A tryptophan ends the target chain, its broad ring sitting in a loop beside an otherwise helical binding site. The target is a DUF4125 family protein from Terrisporobacter, or possibly one domain of it.

Target sequence: MTDDRNVDDISENFTQFWGRLAEEFPPKDSYEIYRDKAKSAQNKDEALNFMHKSVSEAKKMIPKNALEGMDGETWLSQNARPYIMMRKELAEMYVYFRLIDEAVKEYFDILDMDAFDNLNIRGNLASLLLNENRYEDFERLISNYW

Starting minibinder: MKDIKDLTGQLYDVALAIREVFKEFKNGDIDKDEAFERLDELEEFVNENISDPDERSALLEAINIVRNFLARQ

Folding the sequences together gives this model.
């Protein structure tokens, strides 16, 4: 903490200090607010509604030019990462509620947007597919995404 | 000297070999014991020939996923 904060020039260091603090403790974005509401929801429908709102708000953060020509490399756009992360959380919520078809679709959509699997989801997806006897999808995952 | 540059091709080849163990077991072409033996051979090959740690880890993970599946069968 103190090693990263030189206060000899208070006005410039004060601005730098707040920049570092905001990076460590950023104000919540609307997608994060809805994600937190989804986690505190009283029932399945409320949780899913809030999680869908979280995904929608995260998608709004993506500059329009960042979506053009992003064939499997959406993770390279810093502003697209919340969207991919919220879709992962939505998939996890689908699994929790035993909505397996919806979860599998979300996971493959994520891998299509992020071919390098920066979120490391393909292992969890593989286990889910085998646990749910989705053998053709498992073979496709190993063949095309591993 | 091993050709390290061929490891991406080895990654794909080993992934397909893992898939084939799964497929042959699922189709009844091999039994559980034979499937485990082939996965053991693939793991040995991975540990001996895949030097990139990320690629090695990914292949070992796939092998272990199929092992866990086999153990439930």
């Amino acid at each position: 903490m103190t090693d990263d904060r030189n206060v000899d020039d208070i006005s410039e260091n004060f601005t730098q200090f707040w920049g570092r603090l905001a990076e460590e403790f950023p104000p919540k974005d609307s997608y994060e607010i809805y994600r937190d509401k989804a986690k505190s929801a009283q029932n399945k429908d409320e949780a899913l509604n809030f999680m869908h709102k979280s995904v929608s708000e995260a998608k709004k953060m993506i500059p329009k030019n960042a979506l053009e020509g992003m064939d499997g490399e959406t993770w390279l756009s810093q502003n697209a990462r919340p969207y991919i992360m919220m879709r992962k959380e939505l998939a996890e919520m689908y699994v929790y509620f035993r909505l397996i078809d919806e979860a599998v679709k979300e996971y493959f959509d994520i891998l299509d947007m992020d071919a390098f699997d920066n979120l490391n989801i393909r292992g969890n997806l593989a286990s889910l597919l085998l646990n749910e006897n989705r053998y053709e999808d498992f073979e496709r995952l190993i063949s095309n995404y591993w | 000297m091993k050709d390290i540059k061929d490891l991406t091709g080895q990654l794909y080849d080993v992934a397909l070999a893992i898939r084939e163990v799964f497929k042959e077991f699922k189709n009844g072409d091999i039994d559980k014991d034979e499937a485990f033996e082939r996965l053991d051979e693939l793991e040995e090959f991975v540990n001996e020939n895949i030097s990139d740690p990320d690629e090695r880890s990914a292949l070992l993970e796939a092998i272990n996923i199929v092992r866990n599946f086999l153990a439930r069968q």

The binder meets this tryptophan, Trp146, and the nearby helices with its own helices 1 and 3. It has 73 residues, so every higher residue number belongs to the target. Each round mutates the working design, the best so far, and is compared with it. All structures and outcomes here are computational predictions, and none has been measured.

## Round 1

The binder's Ala62 rests against Trp146, and its Arg72 hydrogen-bonds to Asn131. What do A62M and R72H do together?

They bring a large predicted loss and are dropped. Met62 reaches Ile142 as well as Trp146, but His72 finds no steady partner, and Leu16, Lys23 and Ile65 lose contacts. Histidine may be too short to reach Asn131, or methionine may disturb the surrounding fit.

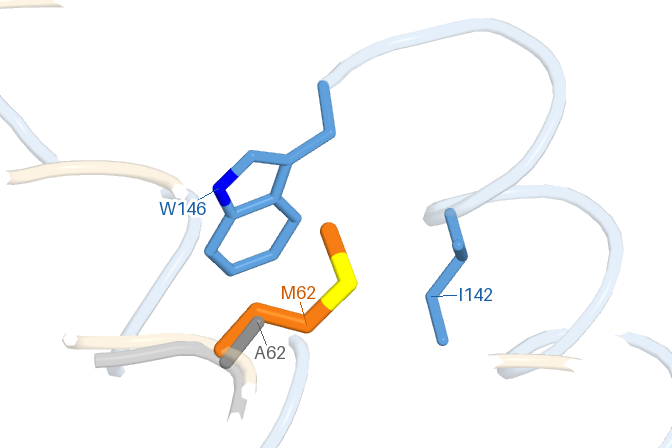
A62M beside Ile142 and Trp146, with the old side chain gray, the new one orange and target residues blue. Throughout, dashed lines are the polar contacts of just the one model drawn; the text follows the consensus of the predictions, so the two can differ.

## Round 2

On helix 1, Leu11 grazes Trp146 and Leu16 lies against Ser143. How do L11I and L16R fare?

The pair ranks far worse. Ile11 makes no lasting contact, while Arg16 forms a salt bridge with Glu139. The binder shifts, gaining some packing but parting Arg19 from Ile142 and Ser143, and Phe22 from Phe138. The new charge pair may pull the helix out of register.

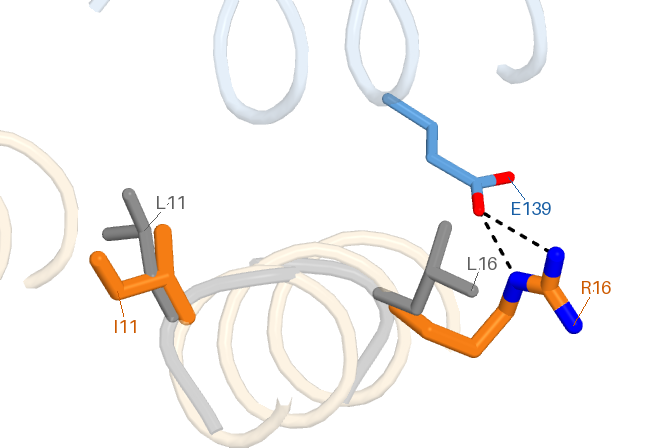
L16R and L11I, shown with the target's Glu139.

## Round 3

Ala15 brushes Ile142 and Trp146, Arg19 lies along Glu139 and Ile142 while hydrogen-bonding to Ser143, and Ala58 makes a backbone hydrogen bond to Trp146. What follows from A15Y, R19L and A58I?

The calculation strongly disfavors them and cannot place the binder reliably. Enlarging both alanines could crowd Trp146, though no single mutation can be blamed.

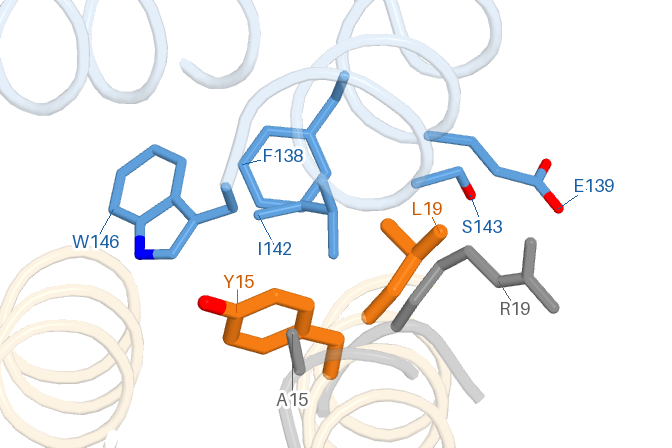
R19L and A15Y near Phe138, Glu139, Ile142, Ser143 and Trp146.

## Round 4

Leu16 touches Ser143, and Phe22 nestles among Leu130, Tyr135, Phe138 and Glu139. Where do L16A and F22N leave the design?

It ranks far worse, with no dependable binding arrangement. A small, polar asparagine probably cannot replace a ring in that largely hydrophobic patch, and shortening Leu16 may add to the cost.

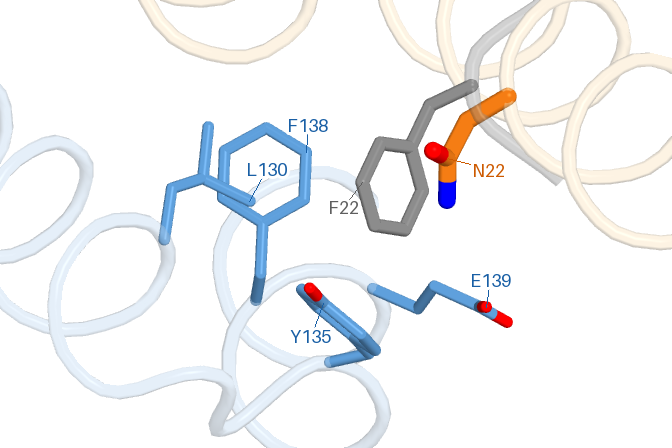
F22N among Leu130, Tyr135, Phe138 and Glu139.

## Round 5

What if F22V takes the ring out of that same patch, while A62F puts one where alanine meets Trp146?

The predicted loss is large, and the binder's placement is uncertain. Valine may leave a gap, phenylalanine may be too bulky at 62, or both.

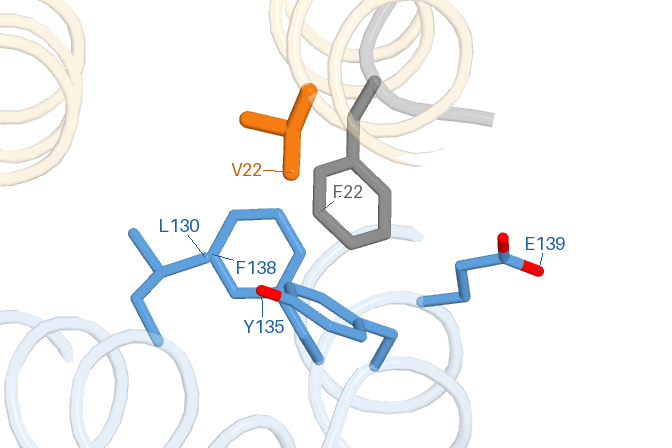
F22V facing Leu130, Tyr135, Phe138 and Glu139.

## Round 6

Along helix 3, Ala62 touches Trp146, and Ile65 touches Gly123, Ala126 and Trp146. What comes of A62L with I65Y?

This pair is favored by the calculation and enters the working design. Leu62 spans Ile142 and Trp146, while Tyr65 keeps isoleucine's partners and adds a hydrogen bond to the Gly123 backbone. Fuller hydrophobic packing or the new bond could explain the gain.

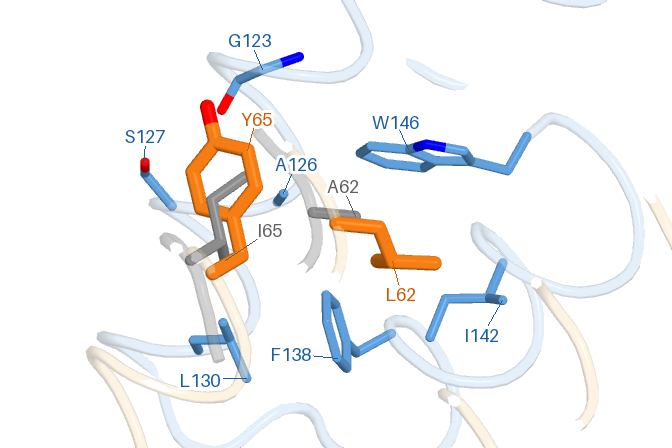
I65Y and A62L with target residues including Gly123, Ala126, Ile142 and Trp146.

## Round 7

Leu16 and Arg19 both meet Ser143, and the arginine also lies on Glu139 and Ile142. How does the design respond to L16F and R19P?

It ranks far worse, and no trustworthy complex emerges. Proline lacks the backbone hydrogen a helix needs, so it may distort helix 1 besides removing arginine's contacts. The effect of Phe16 cannot be separated out.

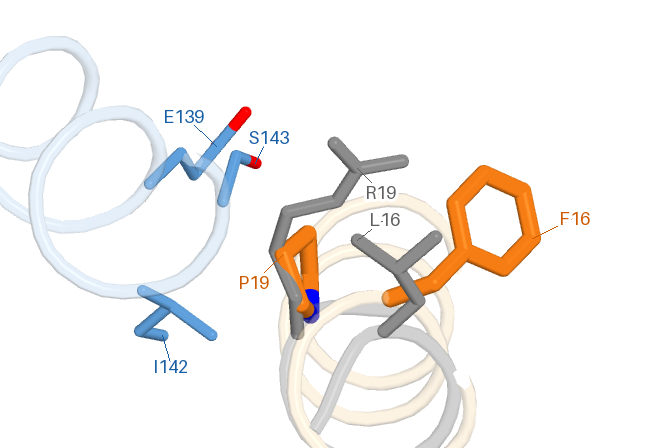
R19P and L16F beside Glu139, Ile142 and Ser143.

## Round 8

Lys26 leans on Tyr135 and forms a salt bridge with Glu139. Tyr65 bonds to Gly123 and covers it, Ala126 and Trp146. What should we expect from K26M and Y65E?

The result is a predicted loss. Met26 keeps Tyr135 but has no charge for Glu139. Glu65 keeps Ala126 and hydrogen-bonds to Ser127, which apparently does not repay the contacts given up.

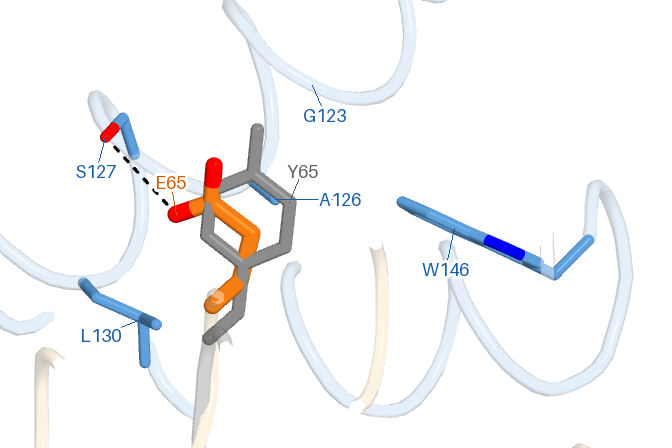
Y65E near Gly123, Ala126, Ser127, Leu130 and Trp146.

## Round 9

Tyr12 skims Ser143, Lys23 rests on Glu139, and Tyr65 still contacts Gly123, Ala126 and Trp146. Which way do Y12N, K23R and the reversion Y65I move the design?

They give a predicted gain, and all three are carried forward. Asn12 remains peripheral, Ile65 covers Gly123 and Ala126, and Arg23 takes over the Glu139 salt bridge from Lys26. Leu11 and Ala15 now settle against Trp146. A closer fit of helix 1 may be responsible, and the tyrosine's hydrogen bond seems dispensable.

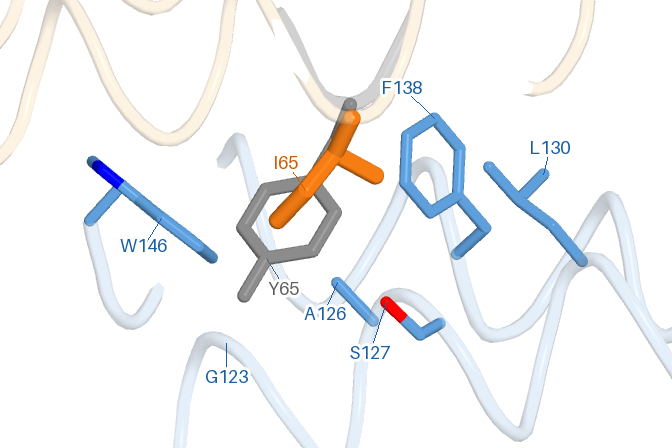
Y65I with target residues including Gly123, Ala126 and Trp146.

## Round 10

Leu62 now sits against Phe138, Ile142 and Trp146, Arg72 bonds to Asn131, and Phe36 on helix 2 has no regular target partner. What happens with F36Y, L62A and R72E?

The set is heavily disfavored, leaving the binding geometry unresolved. Alanine probably gives up hydrophobic packing, while glutamate shortens the side chain and reverses the charge near Asn131.

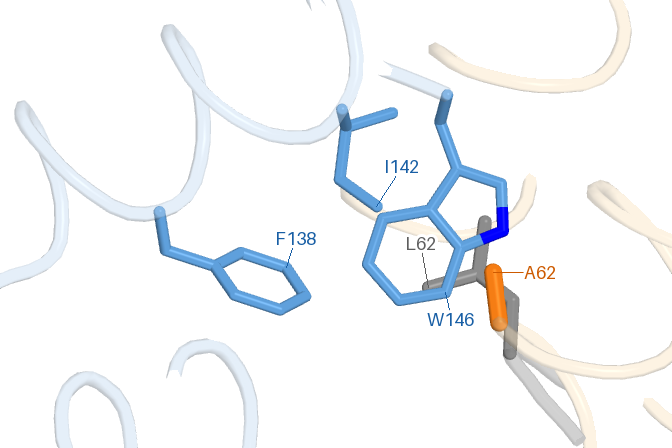
L62A beside Phe138, Ile142 and Trp146.

## Round 11

Suppose L62A and R72E, at those same contacts, come instead with I63L, at a position that does not steadily touch the target. How does that compare with the working design?

It too ranks far worse and cannot be positioned with confidence. The repetition points toward the shared mutations without distinguishing between them.

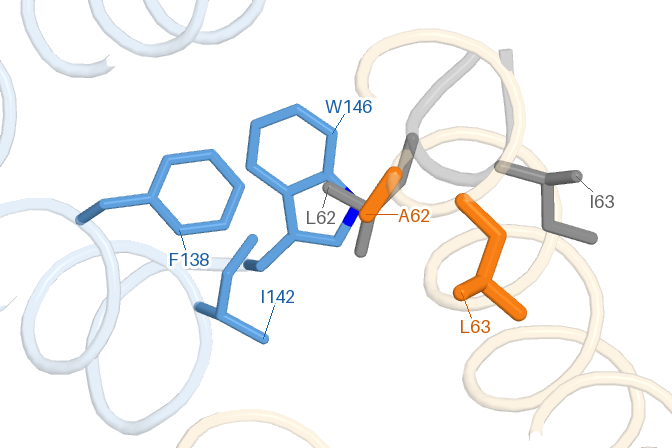
L62A and I63L, shown with Phe138, Ile142 and Trp146.

## Round 12

Arg23 pairs with Glu139, and Leu62 fills the space by Phe138, Ile142 and Trp146. What do R23M and L62A yield?

A large predicted loss follows, without a credible docking. Removing a charge pair and packing together may be too much, although the starting design did dock with Ala62.

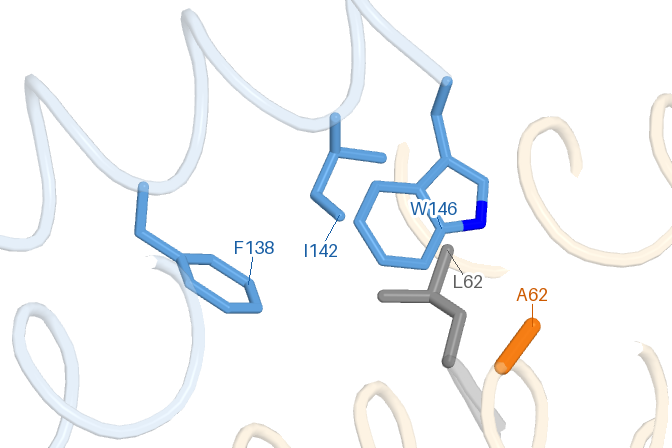
L62A facing Phe138, Ile142 and Trp146.

## Round 13

Arg19 contacts Glu139, Ile142 and Ser143, and Arg23 holds the salt bridge to Glu139. What if R19L and R23Y remove both charges?

The ranking is about level, so the working design keeps its arginines. Leu19 lies against Phe138, Glu139 and Ile142, and Tyr23 hydrogen-bonds to Glu139 and the Tyr135 backbone. These contacts seem to offset the losses, which include Leu11 on Trp146 and Phe22 on Glu139.

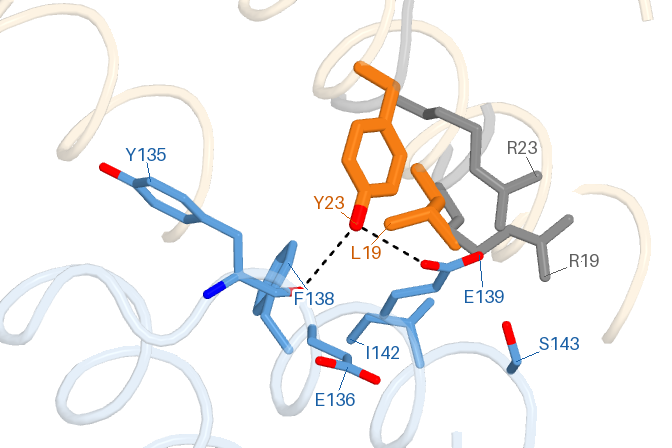
R19L and R23Y with target residues including Tyr135, Phe138, Glu139 and Ile142.

## Round 14

Phe69 lies on Leu130 and Tyr135, Arg23 on Glu139, and Leu62 in the hydrophobic cluster by Trp146. How do R23D, L62A and F69M fare?

The calculation disfavors them by a wide margin and settles on no firm placement. Aspartate may repel Glu139, while the other mutations probably thin the packing.

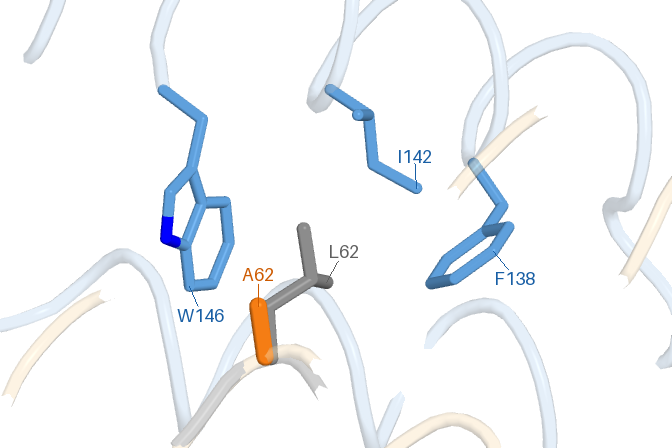
L62A near Phe138, Ile142 and Trp146.

## Round 15

Ala15 and Leu62 both touch Trp146, and Phe69 covers Leu130 and Tyr135. What is the effect of A15L, L62A and F69Y?

This variant ranks far worse, its orientation left in doubt. Bulk added at 15 apparently does not replace bulk removed at 62, or the new hydroxyl at 69 may suit its surroundings poorly.

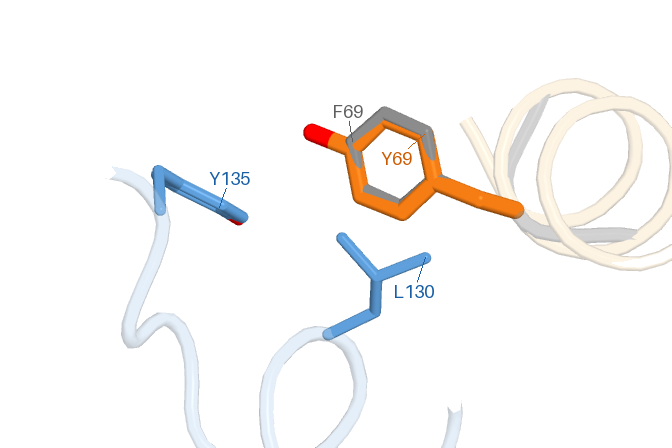
F69Y beside Leu130 and Tyr135.

## Round 16

Arg23 pairs with Glu139, Glu61 only brushes Gly123 and Trp146, and Leu62 meets Phe138, Ile142 and Trp146. Where do R23E, E61K and L62F lead?

They lead to a steep predicted loss, with no reliable contacts to inspect. Glu23 would face a like charge, and phenylalanine may overfill position 62, as suspected in round 5.

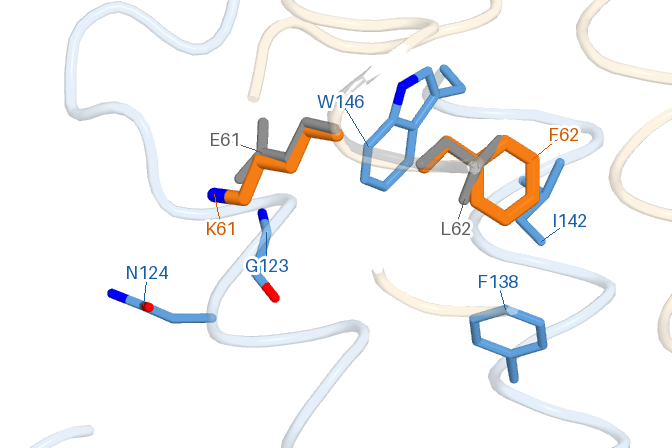
L62F and E61K near Gly123, Asn124, Phe138, Ile142 and Trp146.

## Round 17

With Arg23 on Glu139 and Phe69 on Leu130 and Tyr135, what do R23L and F69M bring?

The pair is strongly disfavored. Leu23 touches Tyr135, and Met69 touches Ser127 and Leu130. The binder shifts and makes some new contacts, but Leu11 and Ala15 leave Trp146, and Leu16 leaves Ser143. The ring and the polar link to Glu139 may together have held the alignment.

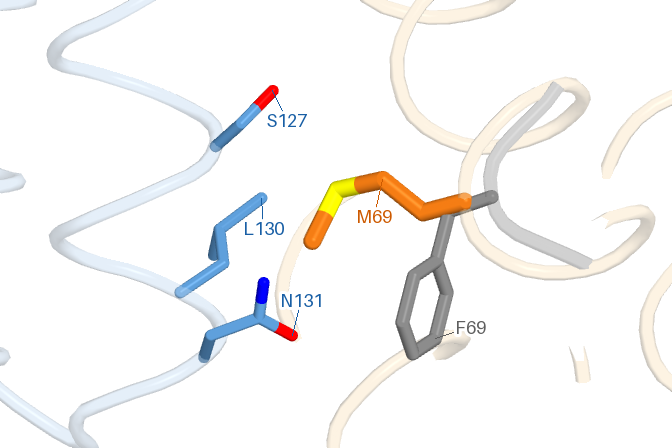
F69M with Ser127, Leu130 and Asn131.

## Round 18

Ala58 makes its backbone hydrogen bond to Trp146, and Phe69 rests on Leu130 and Tyr135. What about valine at both, A58V and F69V?

The predicted loss is large, and no convincing complex forms. Valine is short and branches near the backbone, so it may underfill position 69 and weaken helix 3.

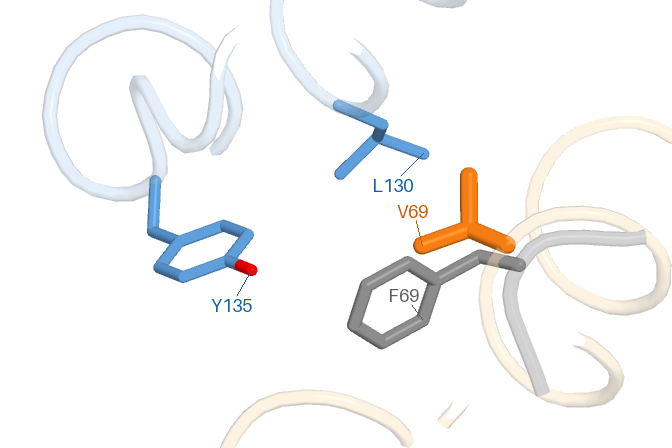
F69V facing Leu130 and Tyr135.

## What does this target want?

The best design overall comes from round 9. It carries Y12N, K23R and A62L, ranks far better than the start, and has a confidently predicted interface.

Final sequence: MKDIKDLTGQLNDVALAIREVFREFKNGDIDKDEAFERLDELEEFVNENISDPDERSALLELINIVRNFLARQ

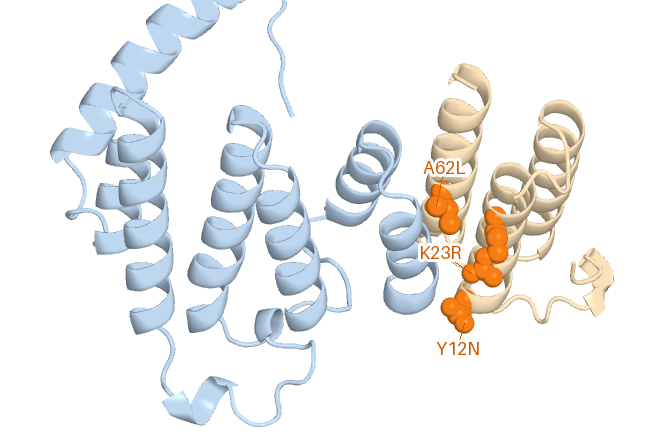
The final complex, with the target pale blue, the binder pale orange and side chains that differ from the start as orange spheres.

Because mutations always come in groups here, preferences at single positions are inferences. The predictions favor a hydrophobic center, with the binder's Phe22 and Phe69 against the target's Leu130 and Tyr135, and a medium-sized leucine at 62 against Phe138, Ile142 and Trp146. Leu11 and the small Ala15 and Ala58 complete the setting for the tryptophan. Over Gly123 and Ala126, position 65 accepts isoleucine or tyrosine.

Around that center, the predictions favor partners for the target's polar groups: Arg23 for Glu139, Arg72 for Asn131, and Arg19, alongside Leu16, for Ser143. Positive charge at 19 and 23 seems optional, since leucine with a hydrogen-bonding tyrosine ranks about the same. The combinations to avoid, by these calculations, are those that replace either phenylalanine, put alanine or a ring in place of Leu62, enlarge the alanines by Trp146, bring an acid to 23 or 72, or set a proline in helix 1.